The target was a glutaredoxin domain-containing protein from Gammaproteobacteria. Its binding site was built largely from loops, bordered by helices and a strand, and the binder was a 126-residue nanobody.

Target sequence: MKKRQTRITLYSSRNCSHCRRAKAYLKEHHIPFTEQDVERNRRAQLDFMRAGGRGVPLIMVGEQQVHGFEPRQLQRALRQAGFDV

Starting nanobody: EVQLVESGGGLVQAGGSLRLFCAASGFTSDIHPSAWLRQAPGKRREWVADINYGGSAKYADSVKDRFTISRDNAKNTVSLQMNSLKPEDTAIYFCARPTTWEYIPPPYWEKEMVYWGQGTQVTVSS

All structures and effects on binding were computed, not measured. Numbering runs sequentially along each chain and follows no antibody scheme.

In the starting model, binder Pro33, Asp50, Ser56 and Lys58 surrounded target Arg54. CDR3 made backbone hydrogen bonds with target Val56, while CDR1 and CDR2 met the target helix carrying Gln45, Phe48 and Met49. Each variant was made from, and compared with, the best design so far, called the reference.

The first variant, Glu110Asp, shortened a CDR3 side chain that had no steady contact with the target. It outperformed the start in silico and became the reference. Asp110 made no lasting contact either, so the interface did not explain the gain.

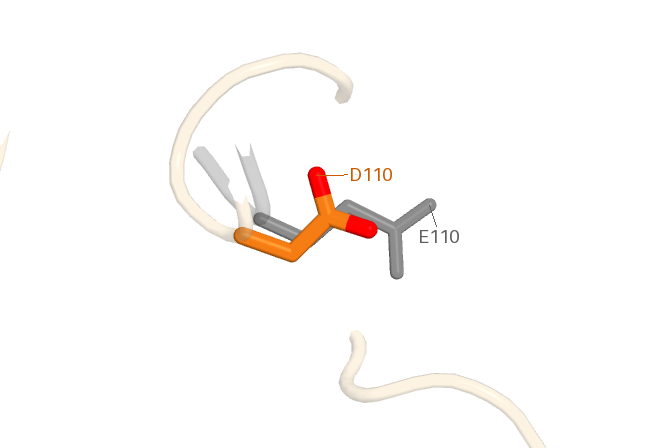
Glu110Asp, with the old side chain gray and the new one orange; target residues, blue in the close-ups, are too distant to appear here. Each close-up shows one of several predicted models, with close polar atoms joined by dashes; the discussion ignores those that don't recur across predictions.

Asn52His + Glu102Gln changed two loops. In CDR2, Asn52 had hydrogen-bonded to the backbone of target Met49 and Gly53 and rested against Arg54; in CDR3, Glu102 had only grazed target Asn15 to Ser17, Gly55 and Val56. Predicted binding was far weaker. The nanobody could not be placed reliably, and this variant alone could not show which substitution was responsible.

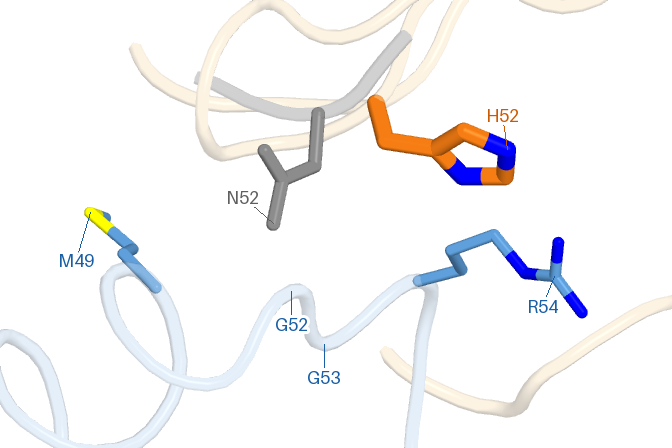
Asn52His from the paired substitution, with target Met49, Gly52, Gly53 and Arg54.

Asn52His was then made alone, replacing the same amide that bonded to the target backbone. It too was predicted to destabilize the complex severely, again leaving no dependable pose. Histidine was therefore sufficient for the loss, probably because its larger ring could not reproduce the hydrogen-bond geometry of asparagine.

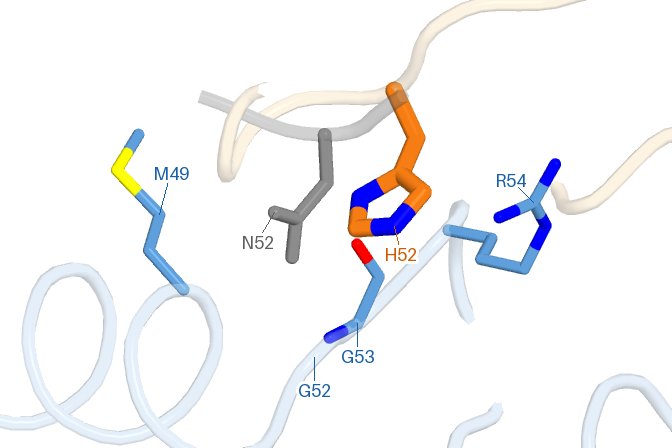
Asn52His alone, beside target Met49, Gly52, Gly53 and Arg54.

Ile31Lys + Glu102Thr replaced a CDR1 isoleucine that lay against target Gln45 and Met49, along with the lightly engaged glutamate. The pair underperformed by a wide margin in silico. The nanobody shifted, leaving Lys31 just brushing target Gln45 and Thr102 skimming target Gly55 and Val56. A charge in place of a hydrophobic contact was a plausible cause, although neither substitution was isolated.

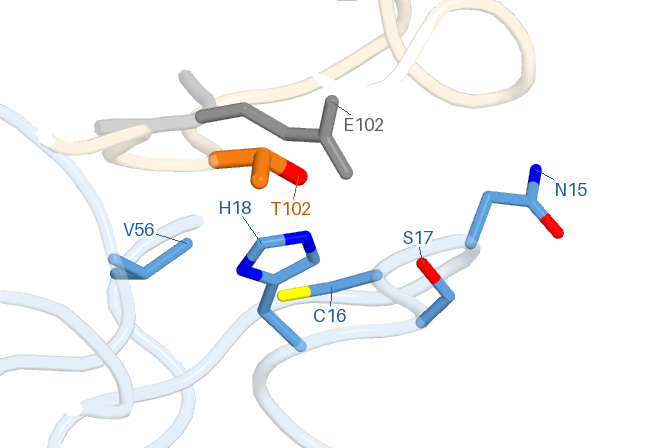
Glu102Thr, with target Asn15, Cys16, Ser17, His18 and Val56.

Trp101Leu exchanged a large CDR3 ring that contacted target Val38, Glu39, Gln45 and Phe48, at a position whose backbone hydrogen-bonded to that of target Val56. It was predicted to strengthen binding and was carried forward. Leu101 kept the backbone bond but packed only against Glu39, while binder Ile31 traded target Met49 for Phe48. The smaller side chain may have let CDR1 settle onto hydrophobic surface that tryptophan had occupied.

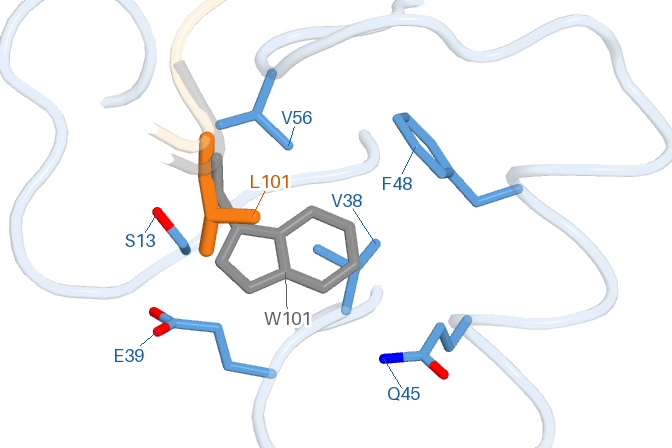
Trp101Leu among target Ser13, Val38, Glu39, Gln45, Phe48 and Val56.

Ile31Leu moved the branch point of a side chain that now sat on target Val38 and Phe48. Predicted binding was essentially unchanged, and the reference kept isoleucine. Leu31 held both contacts and added target Gln45, suggesting that either aliphatic shape suited this patch.

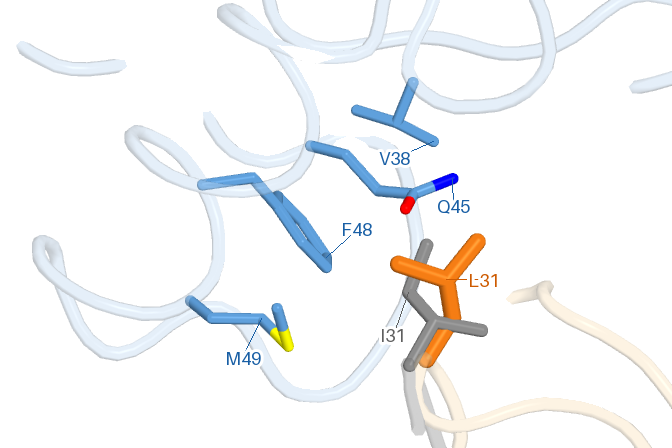
Ile31Leu against target Val38, Gln45, Phe48 and Met49.

Ala57Tyr + Tyr103Phe enlarged a CDR2 alanine that scarcely reached target Arg54 and removed a hydroxyl from CDR3. Tyr103 had lain across target Arg54, Gly55, His67 and Gly68, with a backbone hydrogen bond to Val56. Together the substitutions were predicted to weaken binding greatly, and no reliable pose emerged. Crowding near the arginine or loss of the hydroxyl could have been responsible, but the two were not separated.

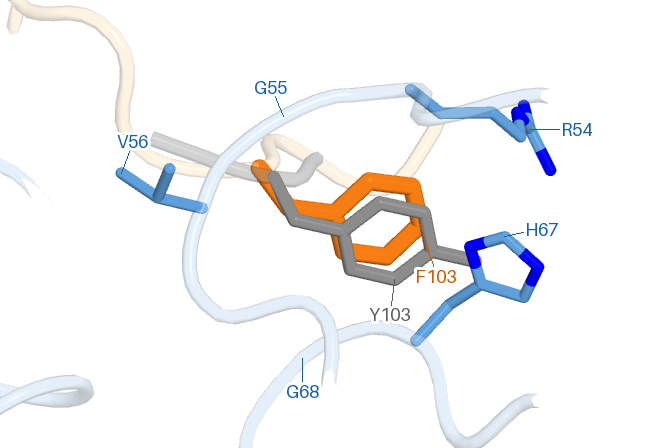
Tyr103Phe, with target Arg54, Gly55, Val56, His67 and Gly68.

Asp30Phe put an aromatic ring in place of a CDR1 acid in faint contact with target Arg42 and Met49. The variant performed about as well as the reference in silico and was not adopted. Phe30 only grazed Met49, so the ring apparently buried too little surface to matter.

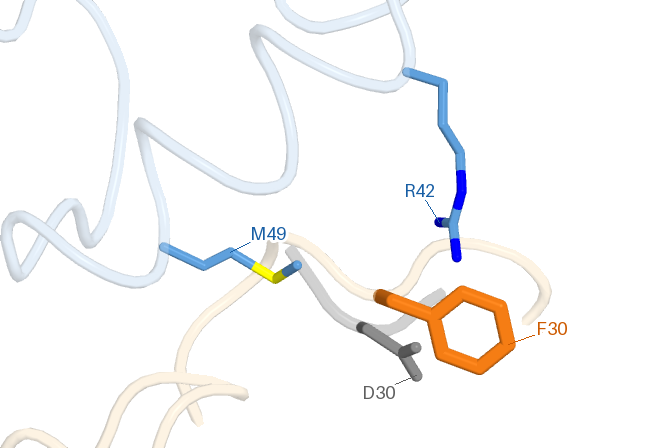
Asp30Phe near target Arg42 and Met49.

Asp30Trp + Pro33Asp changed that same peripheral acid and a CDR1 proline that rested on target Arg54. Predicted binding was weaker. Trp30 gained packing against target Gln45 and Met49, and Asp33 still met Arg54, but binder Asp50 lost its packing against the arginine. A second acid may have disturbed the existing arrangement, or the loop may have missed proline's rigidity; a cost from tryptophan could not be excluded.

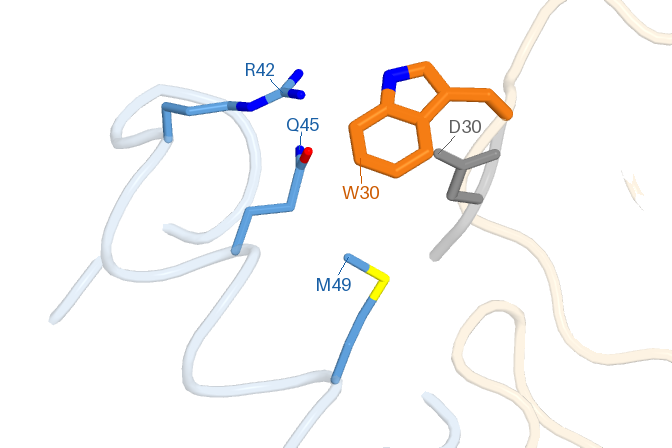
Asp30Trp, with target Arg42, Gln45 and Met49.

Leu101Val trimmed the CDR3 residue that touched target Glu39 and hydrogen-bonded to the Val56 backbone. It made no appreciable difference to predicted binding, so leucine stayed. Val101 preserved both interactions and also packed against Val56. With the backbone bond common to all three residues tried, a modest aliphatic side chain seemed sufficient here.

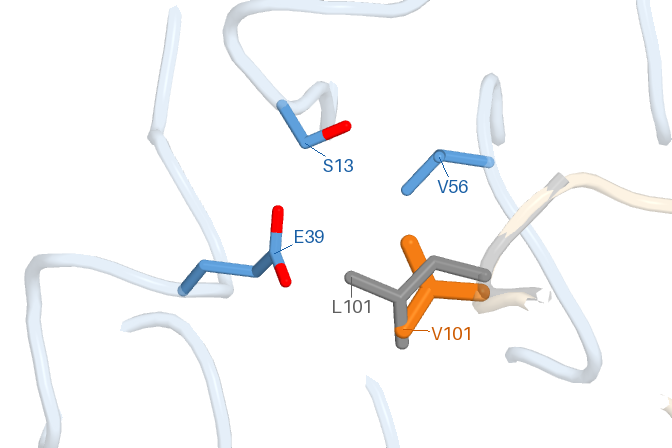
Leu101Val beside target Ser13, Glu39 and Val56.

Pro105Leu replaced a CDR3 proline with no persistent target contact. It was predicted to destabilize the complex substantially. Leu105 had no steady contact either, so direct interactions offered no explanation. Proline restricts the backbone and may have helped hold the nearby binding residues in position.

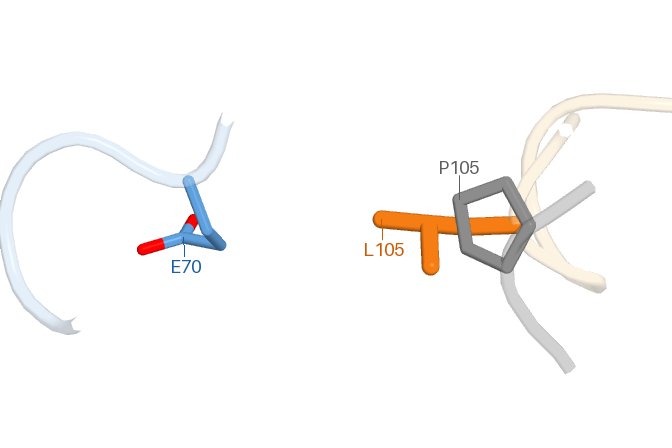
Pro105Leu, with target Glu70.

Asp50Ser removed the CDR2 carboxylate that lay against target Arg54 and formed a salt bridge with it. The variant underperformed heavily in silico and could not be positioned with confidence. A short, neutral serine cannot balance arginine's charge, which pointed to the salt bridge as an anchor.

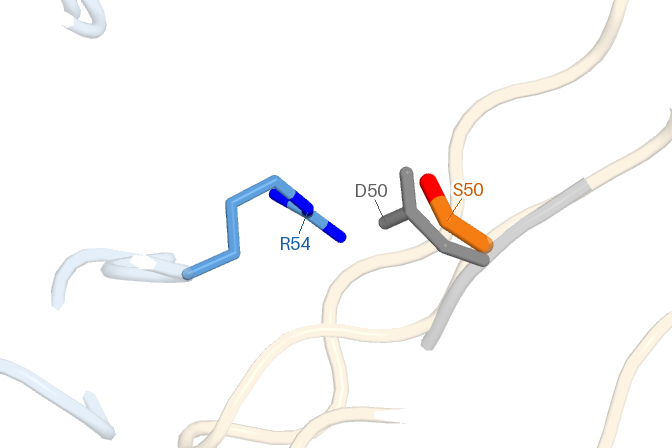
Asp50Ser laid onto the reference pose, with target Arg54.

Asn52Thr exchanged the amide bonded to the backbone of target Met49 and Gly53 for a branched alcohol. This was predicted to weaken binding. Thr52 packed against target Gly52 and Arg54 but made neither hydrogen bond. As with histidine, polarity alone appeared unable to replace asparagine's reach and geometry.

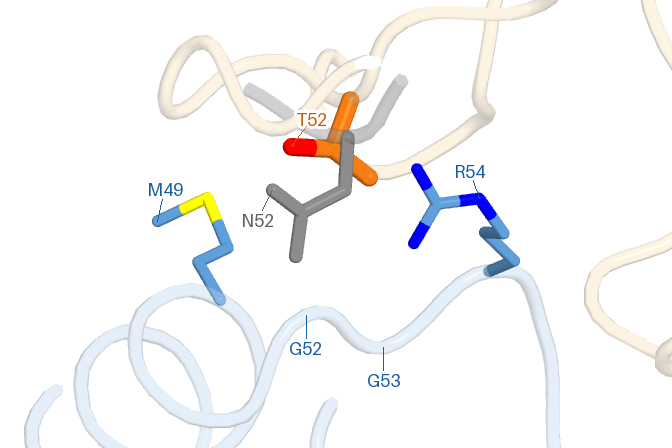
Asn52Thr among target Met49, Gly52, Gly53 and Arg54.

Tyr53Phe took the hydroxyl off a CDR2 ring that leaned on target Met49. Computed binding stayed level, and the reference was retained. Phe53 kept the methionine contact, and binder Lys58 picked up one with target His67. The ring, a good partner for methionine's sulfur, was probably what counted.

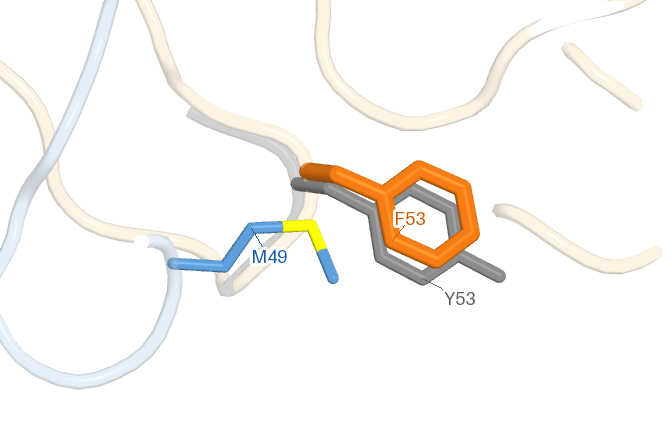
Tyr53Phe against target Met49.

Ile51Tyr altered a residue between binder Asp50 and Asn52 that had only marginal contact with target Arg54. Predicted binding was much weaker, with no trustworthy pose. This position usually faces into the nanobody fold, so a bulky tyrosine may have displaced its interface-forming neighbours.

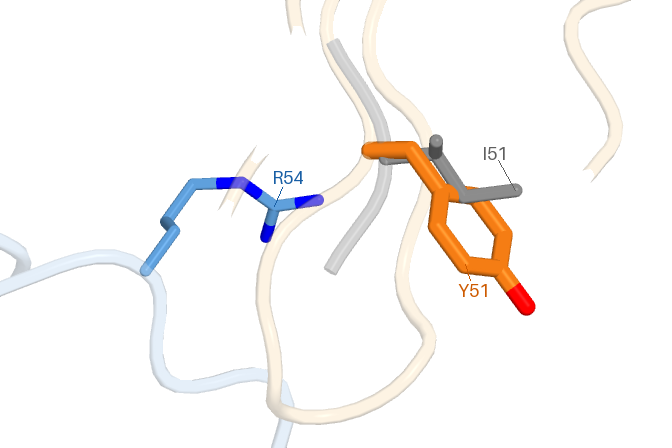
Ile51Tyr laid onto the reference pose, with target Arg54.

Ile31Leu + Met113Pro changed the isoleucine on target Val38 and Phe48 together with a CDR3 methionine that lacked steady target contact. The pair was predicted to stabilize the complex and became the reference. Leu31 spanned target Val38, Gln45, Phe48 and Met49, while Pro113 stayed off the interface. Since Ile31Leu alone had been neutral on the same background, the gain appeared to require Pro113, alone or with leucine, perhaps through stiffening of CDR3.

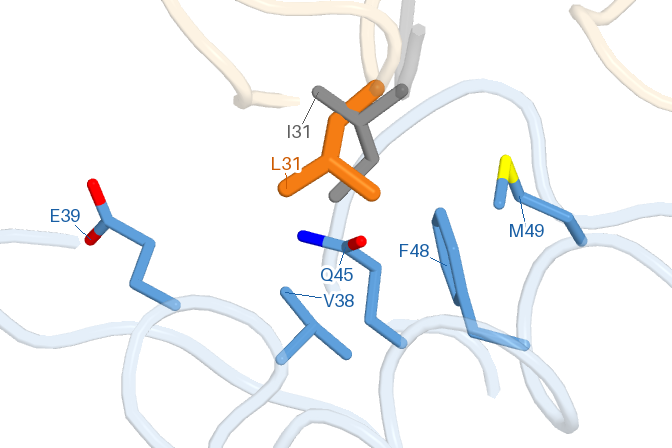
Ile31Leu, with target Val38, Glu39, Gln45, Phe48 and Met49.

Pro33Val + Asn52Ser replaced the proline against target Arg54 and the asparagine bonded to target Met49 and Gly53. The variant underperformed the reference in silico. Val33 still contacted Arg54, and binder Glu102 gained a hydrogen bond to the target His18 backbone, but Ser52 only skimmed target Gly52 to Arg54. Loss of asparagine's hydrogen bonds would fit the other results at binder position 52, though valine may have contributed.

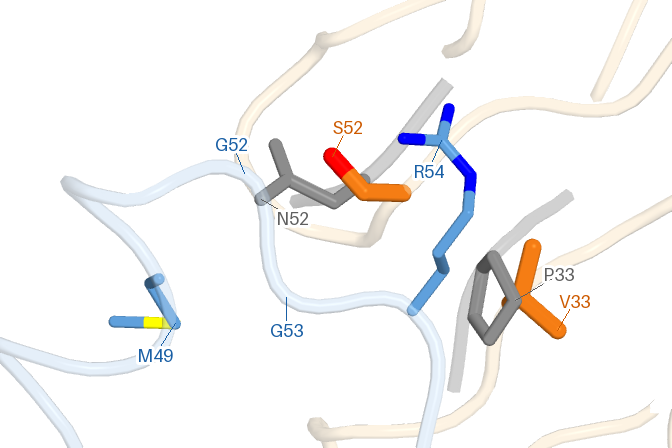
Pro33Val + Asn52Ser, with target Met49, Gly52, Gly53 and Arg54.

The best design overall carried Ile31Leu + Trp101Leu + Glu110Asp + Met113Pro. Its predicted binding was far stronger than that of the start, and its interface was modelled with confidence.

Final nanobody: EVQLVESGGGLVQAGGSLRLFCAASGFTSDLHPSAWLRQAPGKRREWVADINYGGSAKYADSVKDRFTISRDNAKNTVSLQMNSLKPEDTAIYFCARPTTLEYIPPPYWDKEPVYWGQGTQVTVSS

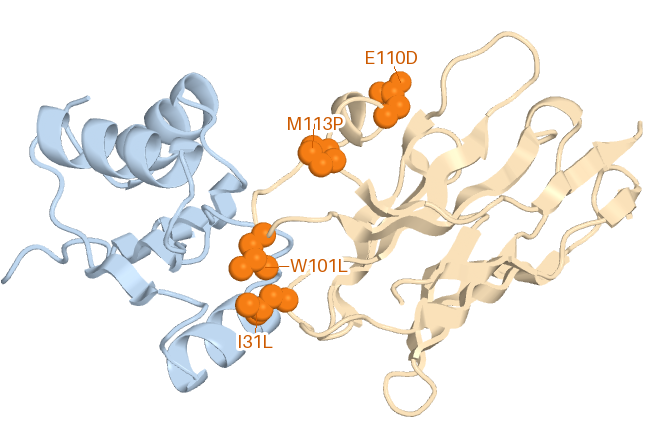
The final complex, with the target pale blue, the binder pale orange and side chains that differ from the start as orange spheres.

Taken together, the predictions favored a binder organized around the target loop from Gly52 to Val56. On the binder, that meant an acid at position 50 to pair with target Arg54, and asparagine at 52 to hydrogen-bond to the target backbone. Binder Pro33, Ser56, Lys58 and Tyr103 completed the arginine's surroundings, although none was tested alone. The backbones of binder residues 101 and 103 held target Val56, while Glu102 between them reached target Cys16 and Ser17.

Around this core, the favored binder side chains were leucine or isoleucine at 31 for the patch around target Phe48, an aromatic ring at 53 for target Met49, and leucine or valine in preference to tryptophan at 101. Away from the contact surface, the predictions favored Pro105, Asp110 and, alongside Leu31, Pro113. An aromatic residue at binder position 30 brought no evident benefit. The predictions argued against replacing Asp50, Asn52 or Pro105 and against tyrosine at 51. They also cautioned against new charges at 31 or 33 and against Ala57Tyr + Tyr103Phe, though that evidence came only from paired substitutions.